The target is a chemotaxis phosphatase CheX-like domain-containing protein from Pseudomonadota.

Target sequence: MLSQSAKDGFELLLTQSLKSSLAPSGVEAQISTPPDMSDFPEKQMVVLTVSSYLFRLMVMFYFTPNAATRNHFARLNNIDEAEMSEQSFMDAIAESGNLCCGILNRDLGNFFPHIGMSTPNVIDKNCAAYLQKLNCQHVRHFAVDMDGSPRFHVSLCVSAYADIDFSVSAEELGSDTGELELF

Starting binder: MKTDLELFRERVLEVAREVKNGELTKEEELAISLLLFAMYLPAELKKKQGSEEEFREYIKKEVDKFLKEVRQ

The predicted pose of the binder on its target:
């Protein structure tokens, strides 16, 4: 069972991880929480899991490999858009998911031992139509808006294998504060 | 080179065709592609705690249940 505090904690940590992984230097990200995916136009998604024996987080990063998205990832990685091959573009999308989940994994490590994450996997966005049939205890959707970039969409599905209760404050998102609390 | 999850996907699809005794529809393949992420860790625990047969029975049971849900 997931406490409300744990649900909020997973959401907050993911929100901070999205800001850190998707926003180019000097750009602020604004994150909102759409109620469902019905308006998500993307055709593909990168799926990663962050898990332990206590829980599994499934994080879906939706994308369309178009010119606006290519421009964003060129800016994010400080490279010339014209020099970005199709493979480099797809790798950049997957690596942003990997970075986001790596930050999430690190931050969750302040609360839980032995957390691992999957490699990024690109699959058809239409697979997400079956999210509601996965028996997840918590599902949230996110929209990420940044100046000069298209809107990005993300979903979080949480499955608990045990009772999960923890609390996150904005101060605890700093690594030093969280580690001191463990002493 | 195939990842561990890609190999798991192939195995799950093989079991699904066996359960159905036939080919999967595109919709069924999409649904199973998502189920994999929910099922992978529990399946690995069954494999470590039991036999290959118990692992396979777990996959078969979950796939059969999920495909029935998808068809409703």
């Amino acid at each position: 069972m997931l406490s409300q505090s744990a649900k909020d904690g997973f959401e907050l940590l993911l929100t901070q991880s999205l800001k850190s992984s998707l926003a180019p230097s000097g750009v602020e990200a604004q994150i909102s929480t759409p109620p469902d995916m019905s308006d998500f136009p993307e055709k593909q998604m990168v799926v990663l899991t962050v898990s332990s024996y206590l829980f599994r987080l499934m994080v879906m990063f939706y994308f369309t490999p178009n010119a606006a998205t290519r421009n964003h990832f060129a800016r994010l990685n400080n490279i010339d858009e014209a020099e970005m091959s199709e493979q480099s573009f797809m790798d950049a999308i997957a690596e942003s998911g990997n970075l986001c989940c790596g930050i999430l994994n690190r931050d969750l490590g302040n609360f839980f031992p032995h957390i691992g994450m999957s490699t990024p996997n690109v699959i058809d966005k239409n697979c997400a139509a079956y999210l509601q049939k996965l028996n997840c205890q918590h599902v949230r959707h996110f929209a990420v808006d940044m100046d000069g970039s298209p809107r990005f969409h993300v979903s979080l599905c949480v499955s608990a294998y045990a009772d999960i209760d923890f609390s996150v404050s904005a101060e605890e998102l700093g690594s030093d504060t969280g580690e001191l609390e463990l002493f | 080179m195939k990842t561990d999850l890609e190999l798991f996907r192939e195995r799950v699809l093989e079991v699904a065709r066996e359960v159905k005794n036939g080919e999967l529809t595109k919709e069924e393949e999409l649904a199973i592609s998502l189920l994999l992420f929910a099922m992978y860790l529990p399946a690995e625990l069954k494999k470590k705690q039991g036999s290959e047969e118990e692992f396979r029975e777990y996959i078969k049971k979950e796939v059969d249940k999920f495909l029935k849900e998808v068809r409703q």

All structures and binding outcomes here were predicted by computation, and none was measured.

## Round 1

The binder first received S33→N, L36→I and L41→H, all in helix 2. S33 had grazed target I123 and C127, L41 had grazed target S51 and S52, and L36 had made no lasting contact. The variant ranked higher than the starting design and became the running best. Contacts at the mutated positions were unchanged, although binder A38 now rested against target L134. That added packing may have helped, but no single mutation could be credited.

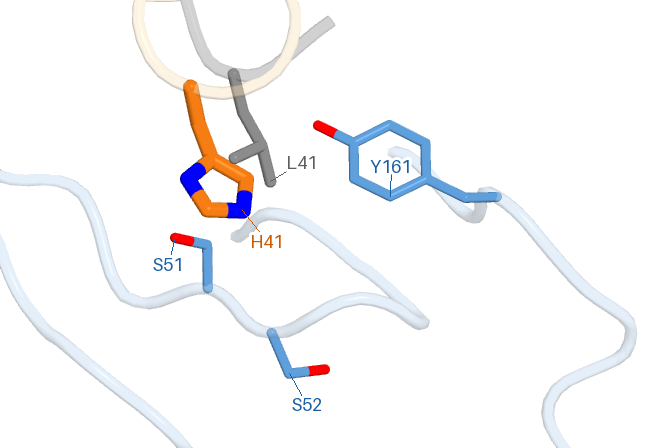
Binder L41→H near target S51, S52 and Y161, with the old side chain gray, the new one orange and target residues blue. Throughout, dashed lines are the polar contacts of just the one model drawn; the text follows the consensus of the predictions, so the two can differ.

## Round 2

L30→Y in helix 2 was combined with F55→Y and D64→E in helix 3. Only L30 had engaged the target, lying against its D124, N126, C127 and Y130. Predicted binding was essentially unchanged, and the running best was kept. Y30 preserved those contacts and added a hydrogen bond to target N126, suggesting room for a ring but little benefit from it.

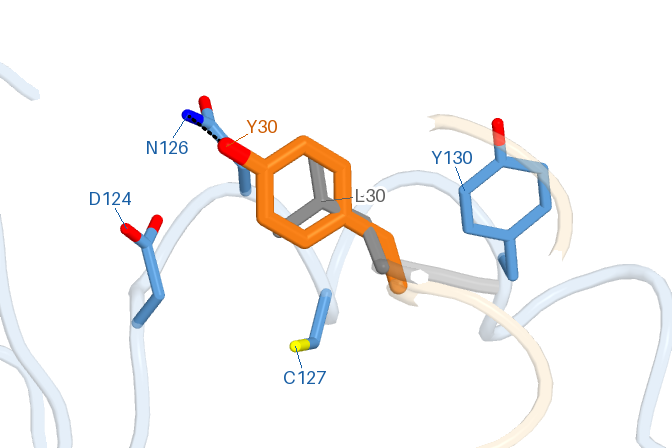
Binder L30→Y beside target D124, N126, C127 and Y130.

## Round 3

Helix 2 received L30→F, A31→I and N33→R. L30 had covered the target patch around C127, A31 had touched target Y130, and N33 had brushed target I123 and C127. This variant scored far below the running best and was discarded. It could not be placed reliably on the target, so its contacts were unknown. Since position 30 had accommodated tyrosine, crowding by the larger I31 or R33 seemed the likelier cause.

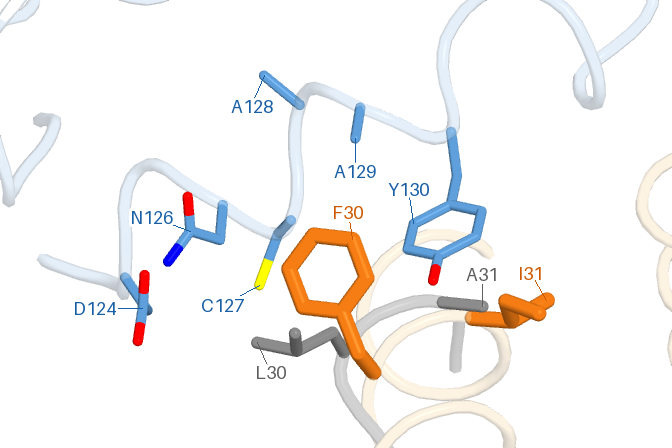
Binder L30→F and A31→I, overlaid on the earlier pose, near target D124, N126, C127 and Y130.

## Round 4

Next came L30→I and A38→Y in helix 2. L30's contacts had included target D124, while A38 had touched target L134 and hydrogen-bonded through its backbone to target R56. The pair was predicted to diminish binding and was dropped. I30 lost target D124. Y38 kept the alanine's contacts and reached target C136 and S159, and binder H41 gained a hydrogen bond to target S51. The extra contacts did not explain the decline, though β-branched isoleucine may have fitted the helix less well.

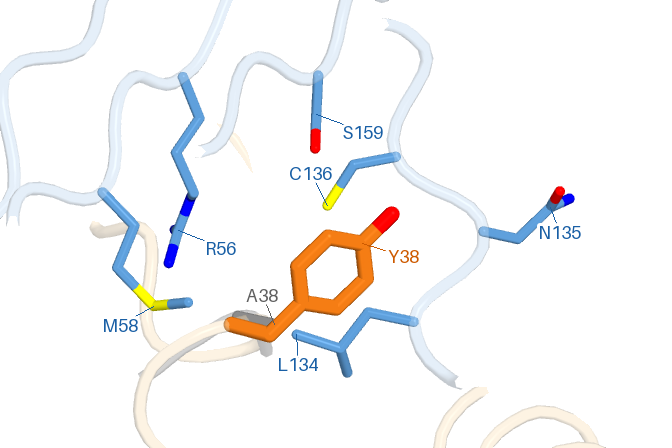
Binder A38→Y among target R56, L134, C136 and S159.

## Round 5

This round tested L30→R, F37→W and F66→Q. L30 had lain against the target's C127 patch, F37 against target strand residues V47, M58, N121 and I123, and F66, in helix 3, against target K133 and L134. The result was a far poorer predicted binder, with no dependable binding arrangement, and was rejected. Polar replacements may have weakened hydrophobic packing, or tryptophan may have crowded the strands.

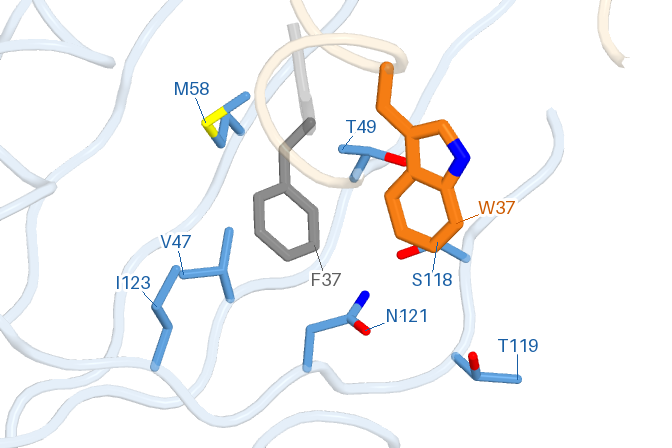
Binder F37→W facing target V47, M58, N121 and I123.

## Round 6

L5→R in helix 1 accompanied L34→F in helix 2. L5 had only skimmed target N121, whereas L34 had nestled among target M58, C127, Y130, L131 and L134. The variant ranked far lower than the running best, which was retained. Its position on the target was uncertain. A rigid ring plausibly overfilled the hydrophobic pocket occupied by L34, although the new charge at position 5 could also have mattered.

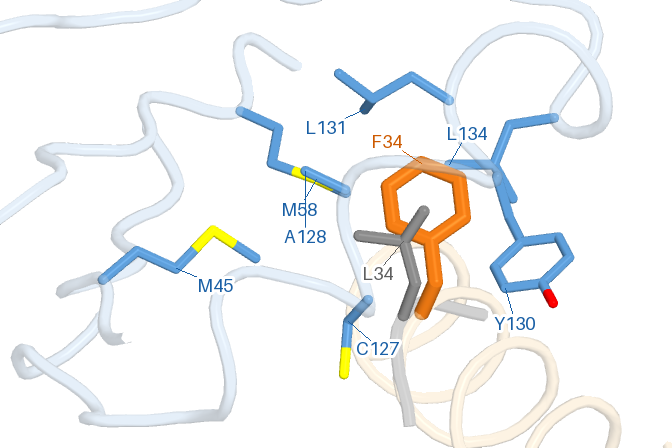
Binder L34→F, overlaid on the earlier pose, among target M58, C127, Y130, L131 and L134.

## Round 7

L34→F reappeared with F37→Y and V70→S. L34 had filled the target's hydrophobic pocket, F37 had covered the adjacent strands, and V70, in helix 3, had touched target Y130. Expected to be a much weaker binder, the variant was set aside. No trustworthy complex emerged. The recurrence of F34 cast further suspicion on it, but the hydroxyl groups introduced at positions 37 and 70 could also have disturbed nonpolar packing.

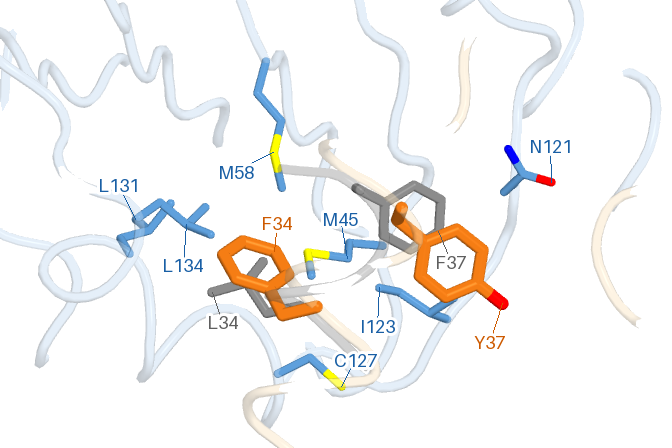
Binder L34→F and F37→Y near target M58, N121, I123, C127, L131 and L134.

## Round 8

L34→K and L35→R placed adjacent positive charges on helix 2. L34 had occupied the pocket, while L35 had made only glancing contact with target L134. The design scored far below the running best and was not kept. Its binding geometry was unresolved. Burying lysine among nonpolar side chains would strip water from its charge, a likely source of the penalty.

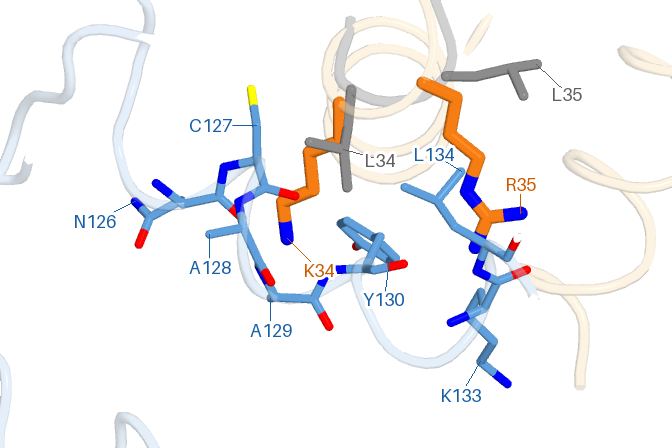
Binder L34→K and L35→R, overlaid on the earlier pose, beside target C127, Y130, K133 and L134.

## Round 9

E27→V in helix 2 joined F66→I and V70→R in helix 3. E27 had both hydrogen-bonded to and leaned against target Y130, which V70 also touched. F66 had covered target K133 and L134. Together the mutations were predicted to diminish binding sharply, and none was retained. New contacts could not be assigned reliably, but disturbing several supports around the same target helix probably contributed.

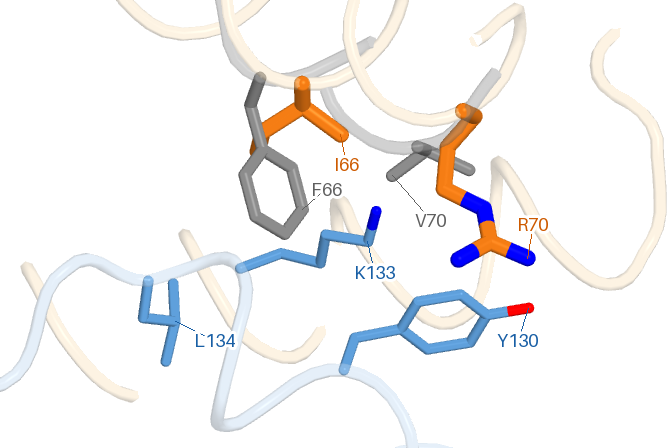
Binder F66→I and V70→R, overlaid on the earlier pose, near target Y130, K133 and L134.

## Round 10

In helix 2, F37→A removed a ring and H41→L restored the starting residue. F37 had contacted target V47, M58, N121 and I123, while H41 had grazed target S51 and S52. The variant ranked far higher and became the running best.

A37 still touched target V47 and N121, and L41 now lay against target loop residues G116 and M117. Binder R9 gained a hydrogen bond to target N121, while binder A38 lost its backbone bond to target R56. Leucine had not packed against this loop in the starting design, so removing the bulky ring may have let the helix settle differently. The separate contributions of the two mutations were not established.

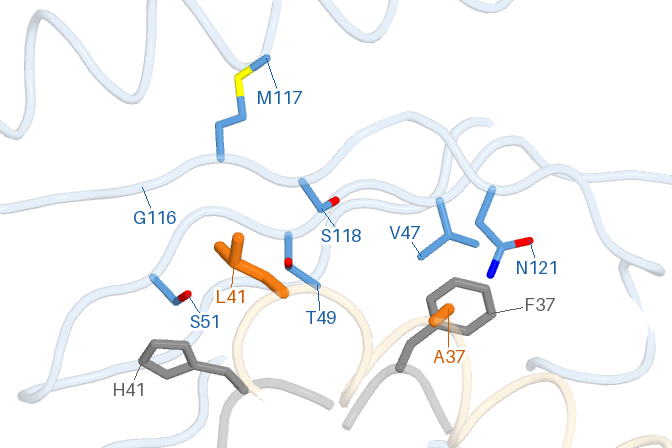
Binder F37→A and H41→L with target V47, G116, M117 and N121.

## Round 11

L30→Y was now paired with Y40→N, also in helix 2. L30 had covered the target's C127 patch, and Y40 had just reached target T119. This was a poorer predicted binder, so the running best stood. Y30 again hydrogen-bonded to target N126, N40 bonded to target T49 and T119, and binder A38 regained its bond to target R56 and touched target M58. However, binder L41 left target G116 and M117. The new hydrogen bonds, which compete with bonds to water, perhaps could not repay that lost packing.

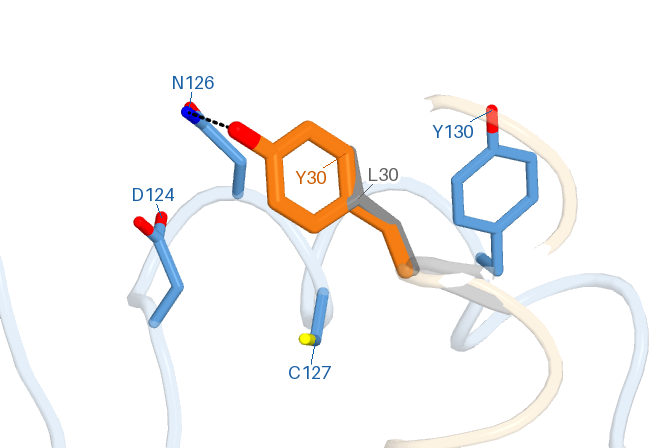
Binder L30→Y against target D124, N126, C127 and Y130.

## Round 12

Y40→N was tried with L41→H. Y40 had brushed target T119, and L41 had rested on target G116 and M117. The combination ranked lower and was dropped. N40 hydrogen-bonded to target S118 and T119, H41 lay against target T49 and S51 and bonded to the latter, and binder A38 touched target M58. Again, trading loop packing for polar contacts appeared unfavorable. Because both variants contained N40, histidine alone could not be blamed.

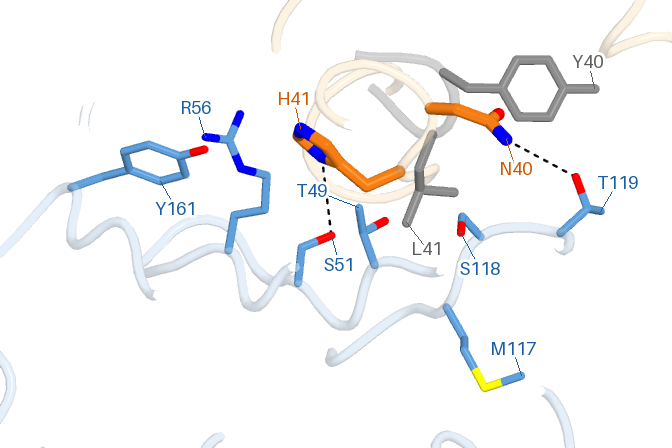
Binder L41→H and Y40→N near target T49, S51, S118 and T119.

## Round 13

The mutations were E27→Q, E69→D and V70→W. E27 and E69 had formed backbone hydrogen bonds to target Y130 and K133, respectively, and V70 had touched target Y130. The variant was expected to be a weaker binder and was not adopted. D69 kept its bond and W70 contacted both target residues, but Q27 only grazed target Y130, and binder F66 lost target L134. The large tryptophan may have displaced neighboring contacts.

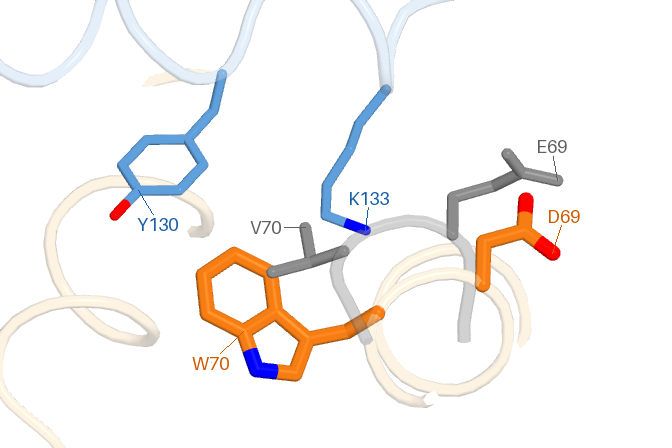
Binder V70→W and E69→D beside target Y130 and K133.

## Round 14

E27→W and E69→Y replaced the glutamates whose backbones had bonded to target Y130 and K133, respectively. The design scored below the running best, which stayed in place. Both bonds survived, and Y69 added packing against target K133, so the contacts offered no clear explanation. Losing negative charge near that lysine was one possibility.

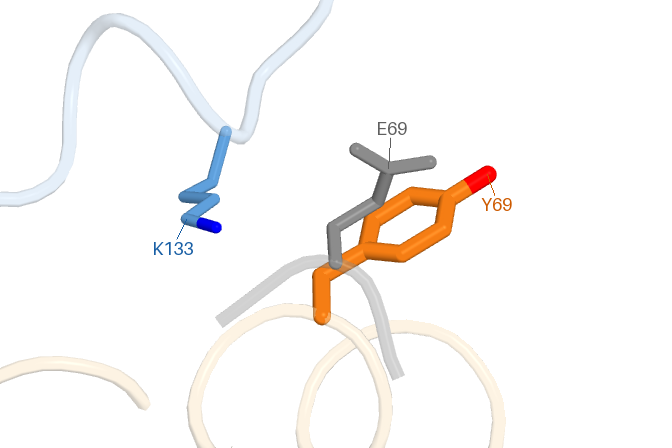
Binder E69→Y next to target K133.

## Round 15

L30→Y was combined with Y40→K and F66→V. L30 had covered the target's C127 patch, Y40 had skimmed target T119, and F66 had rested on target K133 and L134. The set was predicted to diminish binding and was rejected. Y30 again bonded to target N126, and binder E27 gained packing against target Y130. However, K40 made no lasting contact, V66 only grazed target L134, and binder A38 lost that residue. Valine was probably too short to replace the ring.

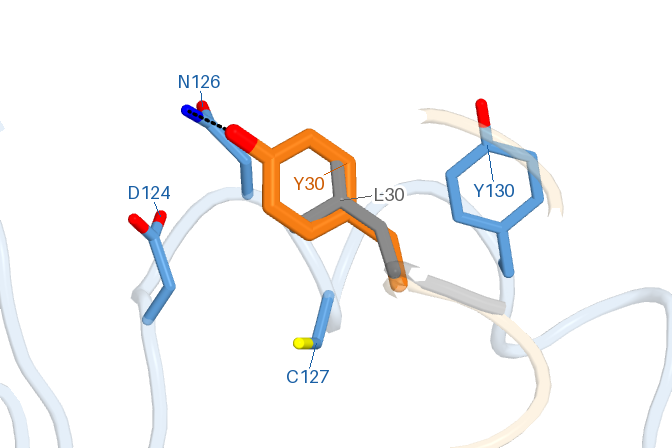
Binder L30→Y alongside target D124, N126, C127 and Y130.

## What the predictions favor

The best design overall came from round 10 and ranked far higher than the start. It carried S33→N, L36→I and F37→A, with position 41 returned to leucine, and its interface was predicted with confidence.

Final binder: MKTDLELFRERVLEVAREVKNGELTKEEELAINLLIAAMYLPAELKKKQGSEEEFREYIKKEVDKFLKEVRQ

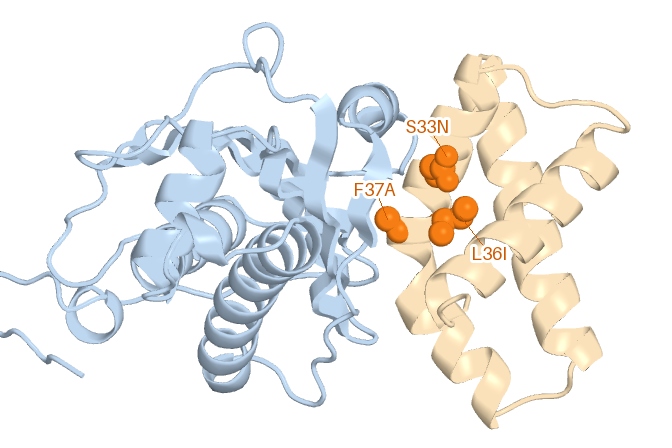
The final complex, with the target pale blue, the binder pale orange and side chains that differ from the start as orange spheres.

The predictions favor a largely hydrophobic face on binder helix 2. L34 fills the target pocket formed by M58, C127, Y130, L131 and L134, with binder L30 alongside. Small alanines suit binder positions 31, 37 and 38, and with A37 present, L41 reaches target G116 and M117. In helix 3, aromatic F66 covers target K133 and L134, while compact V70 meets target Y130. Around this core, binder L5 and R9 engage target N121, and binder E27 and E69 make backbone hydrogen bonds to target Y130 and K133.

Because mutations were tested in groups, the warnings are tentative. The predictions disfavor an aromatic or charged residue at binder position 34, bulk at 31, 37, 38 or 70, and a smaller or polar residue at 66. They also favor preserving close nonpolar packing over adding hydrogen bonds at its expense.